Swapping residues in a minibinder against a Spirochaetales OmpH family protein

The target is an OmpH family outer membrane protein from a Spirochaetales bacterium.

Target sequence: MRRVVSVFFFLLPFTLLGQQLTTVGIVDIGKVTMAFYRDSQAVRELEEMTKRLQGELDAITAEINQLKERQLEAERAGNKTLSLQLEEQITSKTNYLREYYRIKNAQLQERRNRLAESSSFLSELQQAIAFVAEDQGYSVILKSSDPNLVWWSKQVDITELVIQRLLNAQKRP

Starting minibinder, 63 residues: MTKEEKKEKLKEKIQKAVNEGKSEKEIALLTLAYELLDYGQDIAIPVAFFASGDIELYFELKQ

Backbone model:
Amino acid sequence: MRRVVSVFFFLLPFTLLGQQLTTVGIVDIGKVTMAFYRDSQAVRELEEMTKRLQGELDAITAEINQLKERQLEAERAGNKTLSLQLEEQITSKTNYLREYYRIKNAQLQERRNRLAESSSFLSELQQAIAFVAEDQGYSVILKSSDPNLVWWSKQVDITELVIQRLLNAQKRP
Amino acid sequence: MTKEEKKEKLKEKIQKAVNEGKSEKEIALLTLAYELLDYGQDIAIPVAFFASGDIELYFELKQ
Repeated sequence: MRRVVSVFFFLLPFTLLGQQLTTVGIVDIGKVTMAFYRDSQAVRELEEMTKRLQGELDAITAEINQLKERQLEAERAGNKTLSLQLEEQITSKTNYLREYYRIKNAQLQERRNRLAESSSFLSELQQAIAFVAEDQGYSVILKSSDPNLVWWSKQVDITELVIQRLLNAQKRP
Repeated sequence: MTKEEKKEKLKEKIQKAVNEGKSEKEIALLTLAYELLDYGQDIAIPVAFFASGDIELYFELKQ
């Protein structure tokens, strides 16, 4: 009788652990990605550089177009000397625009490459999903964008927990 | 461009990246940018540039 009671007592905790349900969780990867990159200094820096480059290219292009308008006026006026001078200026500035773009794009690519090499978002995302899934007792996590998913309850949606995990990891010293 | 046209352009970029043997990281980030188009185009387009470095695609998507 004493050995039977001891075996039953040790088996009871073991059977409770074996009764875990298989639970499917859902994550909205788009929402997580948006929340992560909304405050990304790297993406903001690259966008600022890209906007500046676009503005500079547009300004040089406008100058070329003004020269082309003047060349057309010179041709209509029969001023062949001015037309040839303007053609040389147009060619020179067009070559300048092409070289300017090449140099600035190379600088932008170098900056992007360094930022991309230091980026760990995909690894951090995978780790955050795994942490939340294990903490909340999920067995598998599916993307909300999965075409085979028709409906899920908010109860199994870990999106906000994953977002908070990622944002807290960014605050660590 | 409409959102649907931007999605088609980004889908073409993803397909080209796969065919050219681009890194799994680049393809994954481009796919995330594609999914982002439904949530915030102002974030999706910079993320696509961050993923690929394709500034000509960035300019096209911004139009």

All structures and outcomes here were computed, and none was confirmed by experiment.

Round 1 tried L29D+G53S, which was predicted to be strongly deleterious, so the starting design remained the incumbent. Binder Leu29, in the second helix, had packed against target Leu122, and the backbone of the binder's loop residue Gly53 had hydrogen-bonded to target Gln109. The variant could not be placed reliably. A charge beside leucine or a less flexible loop might each be responsible.

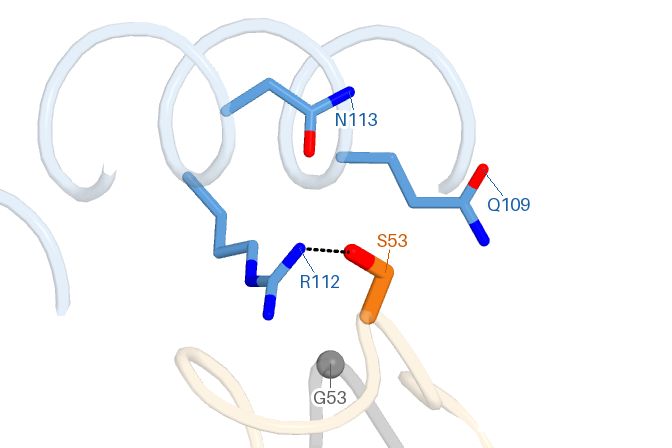
G53S near target Gln109, Arg112 and Asn113, with the old side chain gray, the new one orange and target residues blue. Each close-up shows one of several predicted models, with close polar atoms joined by dashes; only those that persist from model to model count as bonds in the text.

In round 2, F49V+K62F was predicted to be strongly deleterious. Phe49, in the binder's third helix, had rested on target Leu46 and Leu108, while Lys62 in the fourth formed a salt bridge with target Glu47. Valine offers less hydrophobic surface and phenylalanine cannot pair with an acid, but with no dependable pose, neither swap could be singled out.

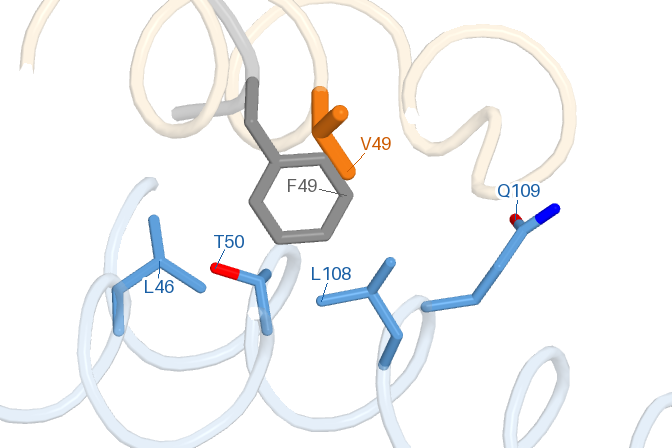
F49V with target Leu46, Thr50, Leu108 and Gln109.

Round 3 tested G53W alone, and the predicted effect was strongly deleterious. The binding mode became uncertain. Glycine fits tight spaces and adopts backbone angles that other residues resist, so tryptophan may have crowded or reshaped the loop that reached target Gln109.

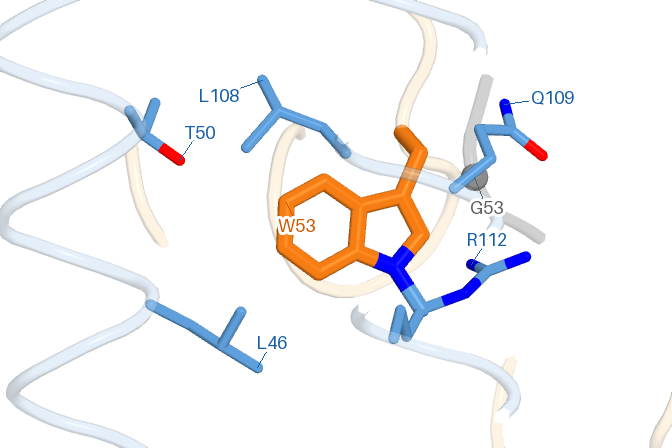
G53W with target Leu108, Gln109 and Arg112.

L36P+I55V, in round 4, was predicted to be deleterious and gave no trustworthy pose. Binder Leu36 had covered target Gly30, Thr33 and Met34, and binder Ile55 had met target Thr50, Tyr101 and Leu108. Proline could disrupt the second helix and valine could loosen the fourth helix's packing, though their effects were not separated.

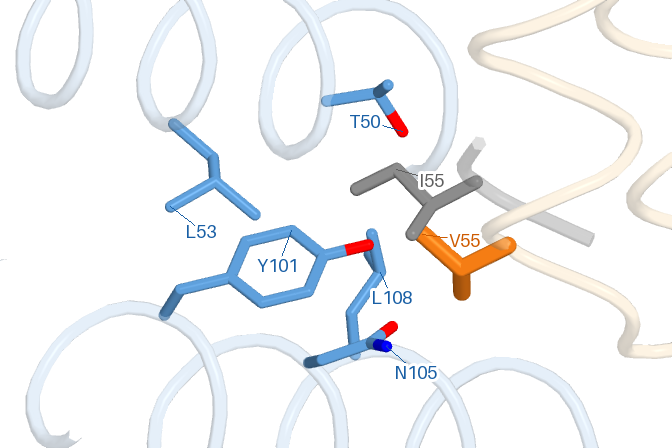
I55V with target Thr50, Tyr101 and Leu108.

Round 5 introduced F50I, a swap predicted to be neutral and not retained. In the binder's third helix, Phe50 had packed on target Leu46, Leu115, Ala116 and Ser119. Isoleucine kept the leucines and the backbone hydrogen bond to target Arg112, trading the other contacts for target Tyr37. This hydrophobic site apparently did not require a ring.

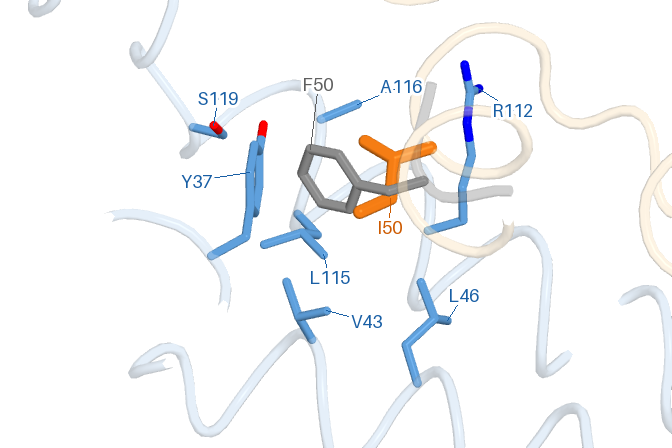
F50I among target Tyr37, Leu46, Arg112 and Leu115.

For Y58A in round 6, the prediction was neutral, and the incumbent stayed. Tyr58, in the binder's fourth helix, had leaned on target Thr50, which alanine only grazed. The ring's packing therefore seemed to contribute little.

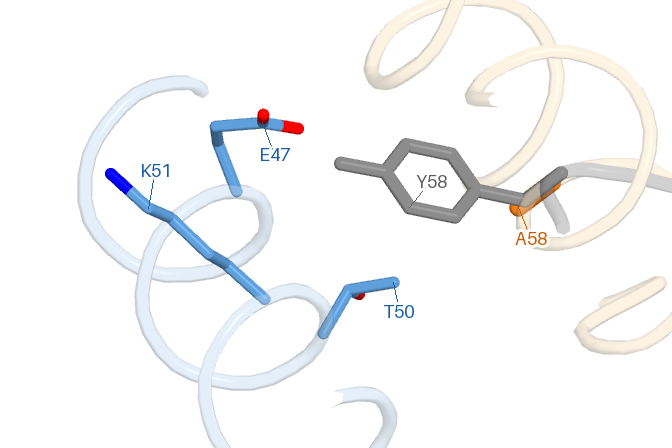
Y58A near target Glu47, Thr50 and Lys51.

Round 7 made the swap Y39A, which was predicted to be deleterious. Tyr39, in the binder's second helix, had hydrogen-bonded to target Asp28 and packed against Asp28, Gly30 and Met34. Alanine has neither ring nor hydroxyl, and the variant had no reliable placement, suggesting that this tyrosine helped anchor the binder.

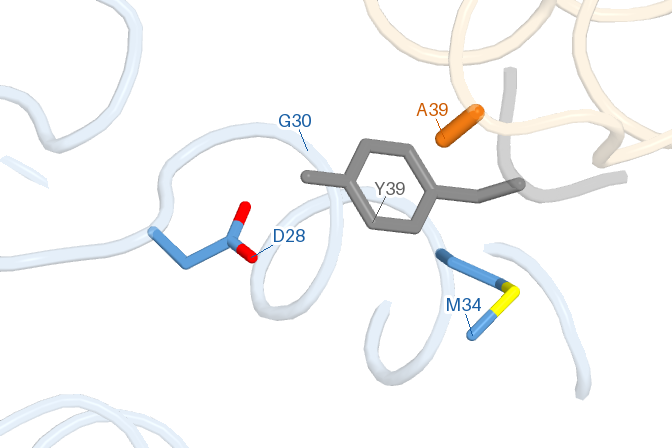
Y39A laid onto the earlier design's pose, with target Asp28, Gly30 and Met34.

G53D followed in round 8 and was predicted to be deleterious, leaving the pose in doubt. An acid might in principle pair with nearby target Arg112. Yet aspartate and tryptophan, despite their different chemistry, had both done harm here, which pointed to a need for glycine's small size or flexibility.

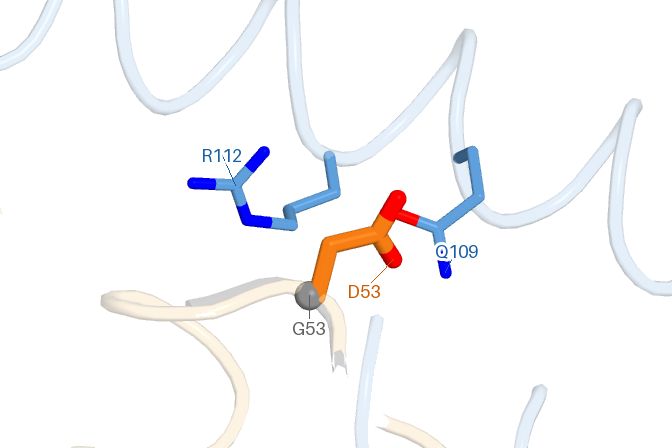
G53D laid onto the earlier design's pose, with target Gln109 and Arg112.

A strongly deleterious effect was predicted for A51D in round 9. Ala51, near the end of the binder's third helix, had made a backbone hydrogen bond to target Arg112. No convincing complex emerged with aspartate, which favors helices less than alanine and may have disturbed that backbone geometry.

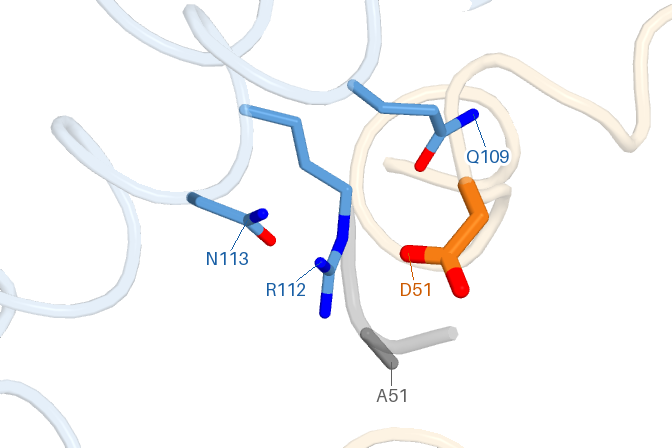
A51D laid onto the earlier design's pose, with target Gln109, Arg112 and Asn113.

Round 10 paired F50W+S52N, with a predicted deleterious result. Binder Phe50 had sat against target Leu46 and Leu115, whereas binder Ser52 only brushed target Arg112. Tryptophan may have been too bulky for a site that accepted isoleucine, but the pose was unresolved and asparagine could also have contributed.

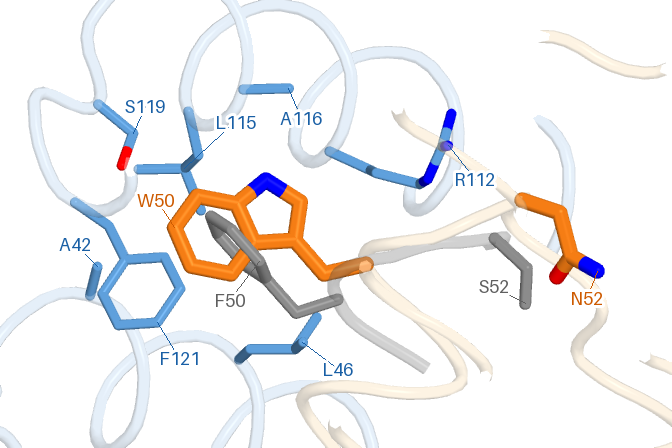
F50W+S52N with target Leu46, Arg112, Leu115 and Phe121.

In round 11, F50Y+G53F was predicted to be strongly deleterious and could not be positioned with confidence. It added a hydroxyl to the binder's hydrophobic Phe50 and a ring to its Gly53 loop. Losing glycine might suffice to explain this, so little could be concluded about tyrosine.

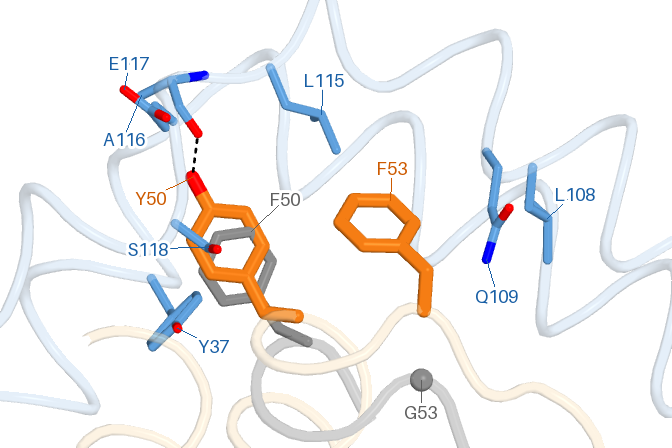
F50Y+G53F with target Tyr37, Gln109, Leu115 and Ala116.

Y58Q+F59H, both in the binder's fourth helix, was predicted to be neutral in round 12 and was set aside. Gln58 only skimmed target Thr50 and Leu108. Where Phe59 had packed on target Gln54, histidine instead packed against and hydrogen-bonded to target Tyr101 and Asn105, and binder Lys62 gained contact with target Thr50. The new hydrogen bonds may simply have offset the lost aromatic packing.

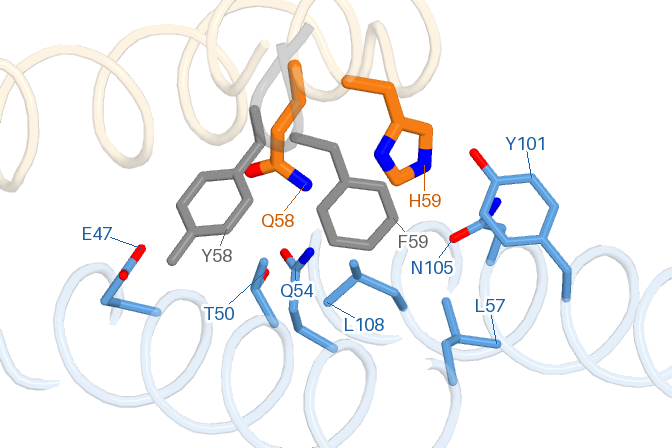
Y58Q+F59H with target Thr50, Gln54, Tyr101 and Asn105.

Round 13 tried G40N, which was predicted to be beneficial and became the incumbent. Gly40, in the loop between the binder's second and third helices, had no persistent target contact, and asparagine only brushed target Met34. Binder Ile43 shifted from target Met34 to Arg38, binder Val47 reached target Val43, and binder Tyr58 met target Glu47. Asparagine's own contact hardly explained the gain, which may have come from a reseating of the neighboring helices.

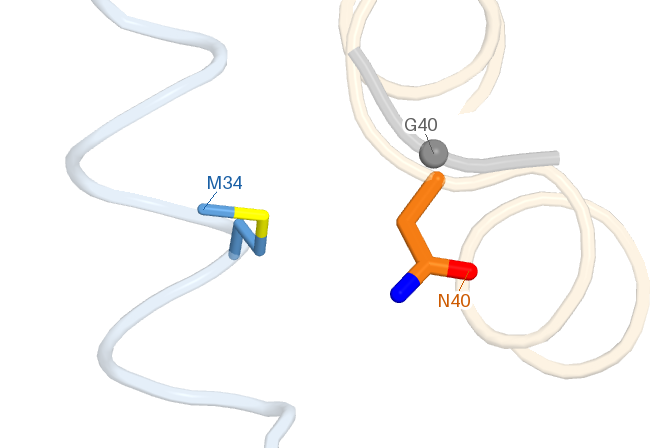
G40N beside target Met34.

P46I was predicted to be beneficial in round 14 and was carried forward with G40N. In the incumbent, Pro46 of the binder's third helix had packed only on target Glu47, while isoleucine also reached target Val43 and Leu46. Binder Asn40 and Ile43 settled onto target Met34, and binder Phe49 onto target Thr50. Binder Tyr39 lost its packing on target Asp28, binder Val47 left target Val43, and binder Tyr58 lost a hydrogen bond to target Glu47. Isoleucine plausibly covered the hydrophobic patch better while restoring the backbone hydrogen-bond donor that proline lacks.

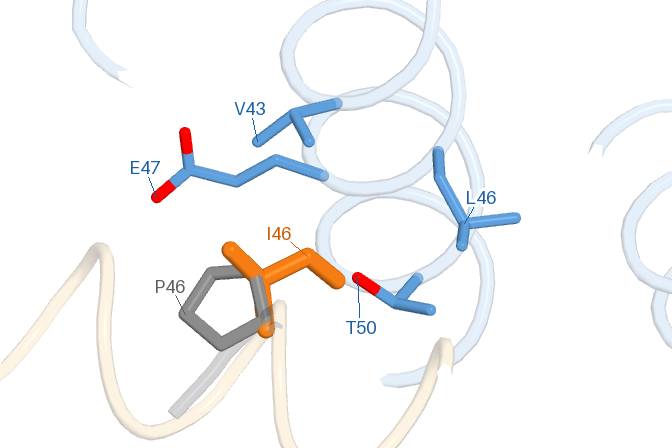
P46I with target Val43, Leu46, Glu47 and Thr50.

In round 15, the prediction for L36A+F50I was beneficial, and both swaps joined the incumbent. Binder Ala36 kept leucine's contact with target Thr33 but gave up Met34. Binder Ile50 retained target Leu46, Leu115, Ala116 and the backbone bond to Arg112, losing Ser119. Along the binder's second helix, Leu32 replaced Leu29 against target Leu122, Glu35 exchanged its salt bridge with target Lys143 for packing on target Ile29, and Tyr39 again packed on target Asp28. Binder Asn40 no longer packed on target Met34. Smaller side chains may have let the helices settle differently. F50I had been neutral alone, but in an earlier background, so neither swap could take sole credit.

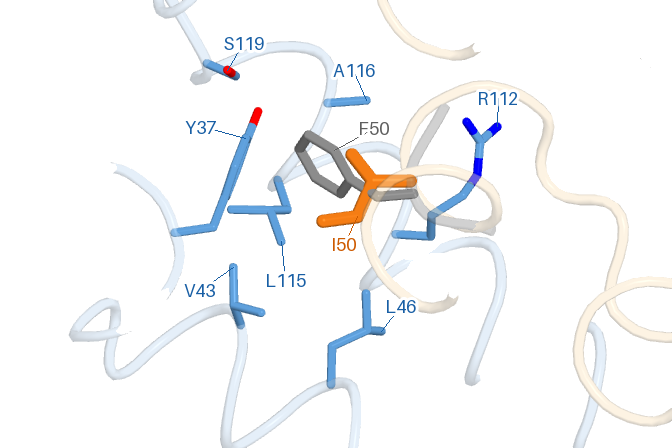
F50I with target Leu46, Arg112, Leu115 and Ala116.

Round 16 tested Q41E, predicted to be neutral and not kept. Neither residue at this position in the binder's third helix engaged the target steadily, so the added charge had no evident partner. Binder Ile50 gained target Val43 while binder Ile43 lost target Met34 and Arg38, with no clear net effect.

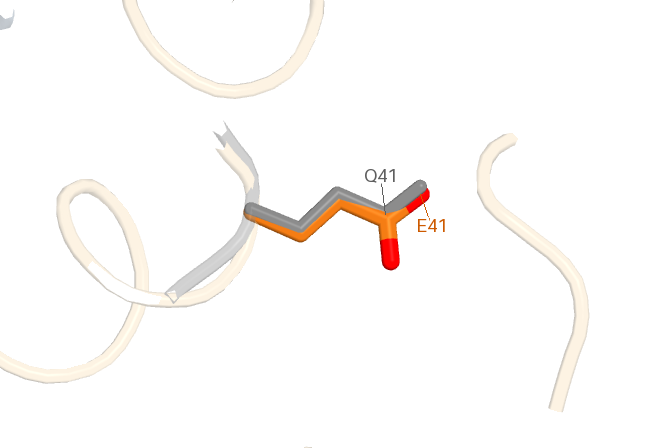
Q41E, with no target residue close enough to be drawn.

With L57F in round 17, the predicted effect was neutral, and the incumbent stood. Like leucine, the ring made no lasting target contact from the binder's fourth helix. Binder Ile43 lost target Met34 and binder Phe49 lost target Gln109, apparently at little cost.

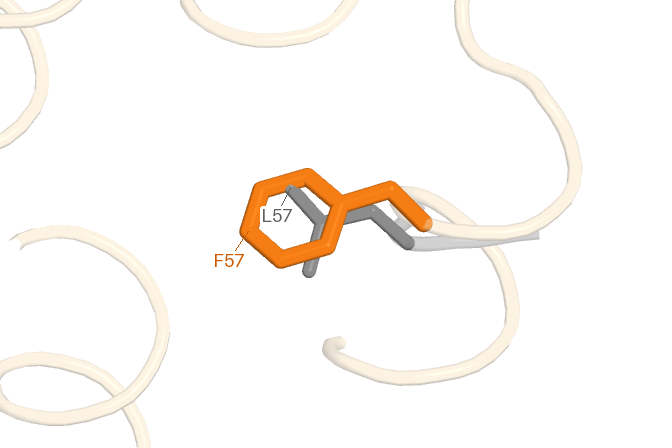
L57F, with no target residue near enough to be shown.

A28R, in round 18, was predicted to be neutral and was not adopted. Both alanine and arginine packed on target Leu122 from the binder's second helix. Arginine's aliphatic stem presumably served as the methyl group had, while its charge gained no partner.

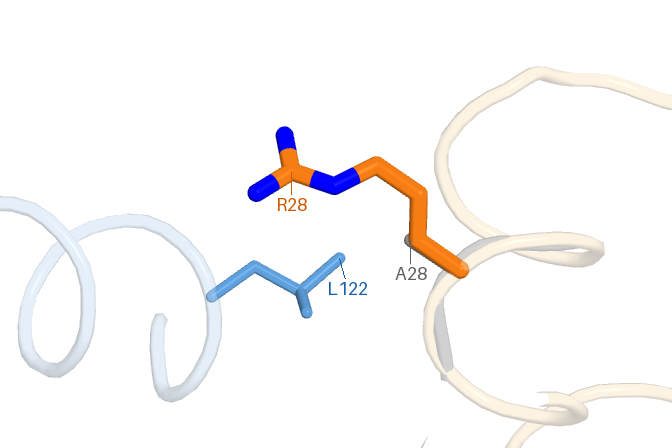
A28R beside target Leu122.

The best design overall was the incumbent from round 15, carrying L36A+G40N+P46I+F50I. It was predicted to be a large improvement on the start, with a confidently modelled interface.

Final sequence: MTKEEKKEKLKEKIQKAVNEGKSEKEIALLTLAYEALDYNQDIAIIVAFIASGDIELYFELKQ

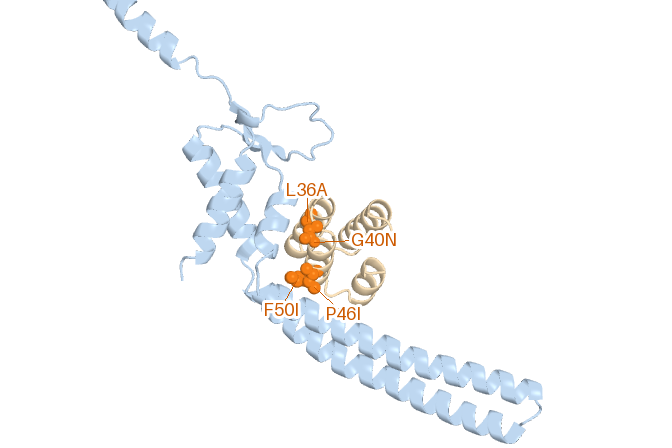
The whole final complex, with the target pale blue, the binder pale orange and side chains that differ from the start as orange spheres.

The predictions favored a largely hydrophobic binder face secured by hydrogen bonds. On the binder's second helix, Leu32 covered target Ile29, Thr33, Phe121, Leu122 and Leu125, and a small Ala36 sufficed against target Thr33. Binder Tyr39 supplied a ring and hydroxyl at target Asp28, and asparagine was preferred to glycine at binder position 40. The third helix offered Ile43 to target Met34 and Tyr37, Ile46 to target Val43 and Leu46, Phe49 to target Leu46 and Leu108, and Ile50 to target Leu46 and Leu115. Backbone bonds ran from binder Ile50 to target Arg112 and from binder Gly53 to target Gln109. Of these positions, 32 and 43 were never varied, and 49 changed only in a pair.

The predictions argued against replacing binder Gly53, trimming Tyr39 to alanine or putting aspartate at position 51, and they preferred isoleucine to proline at 46. Paired swaps suggested, less firmly, avoiding aspartate at binder position 29, proline at 36 and tryptophan at 50. Binder positions 28, 41, 57, 58 and 59 tolerated the swaps tried but offered no predicted gain.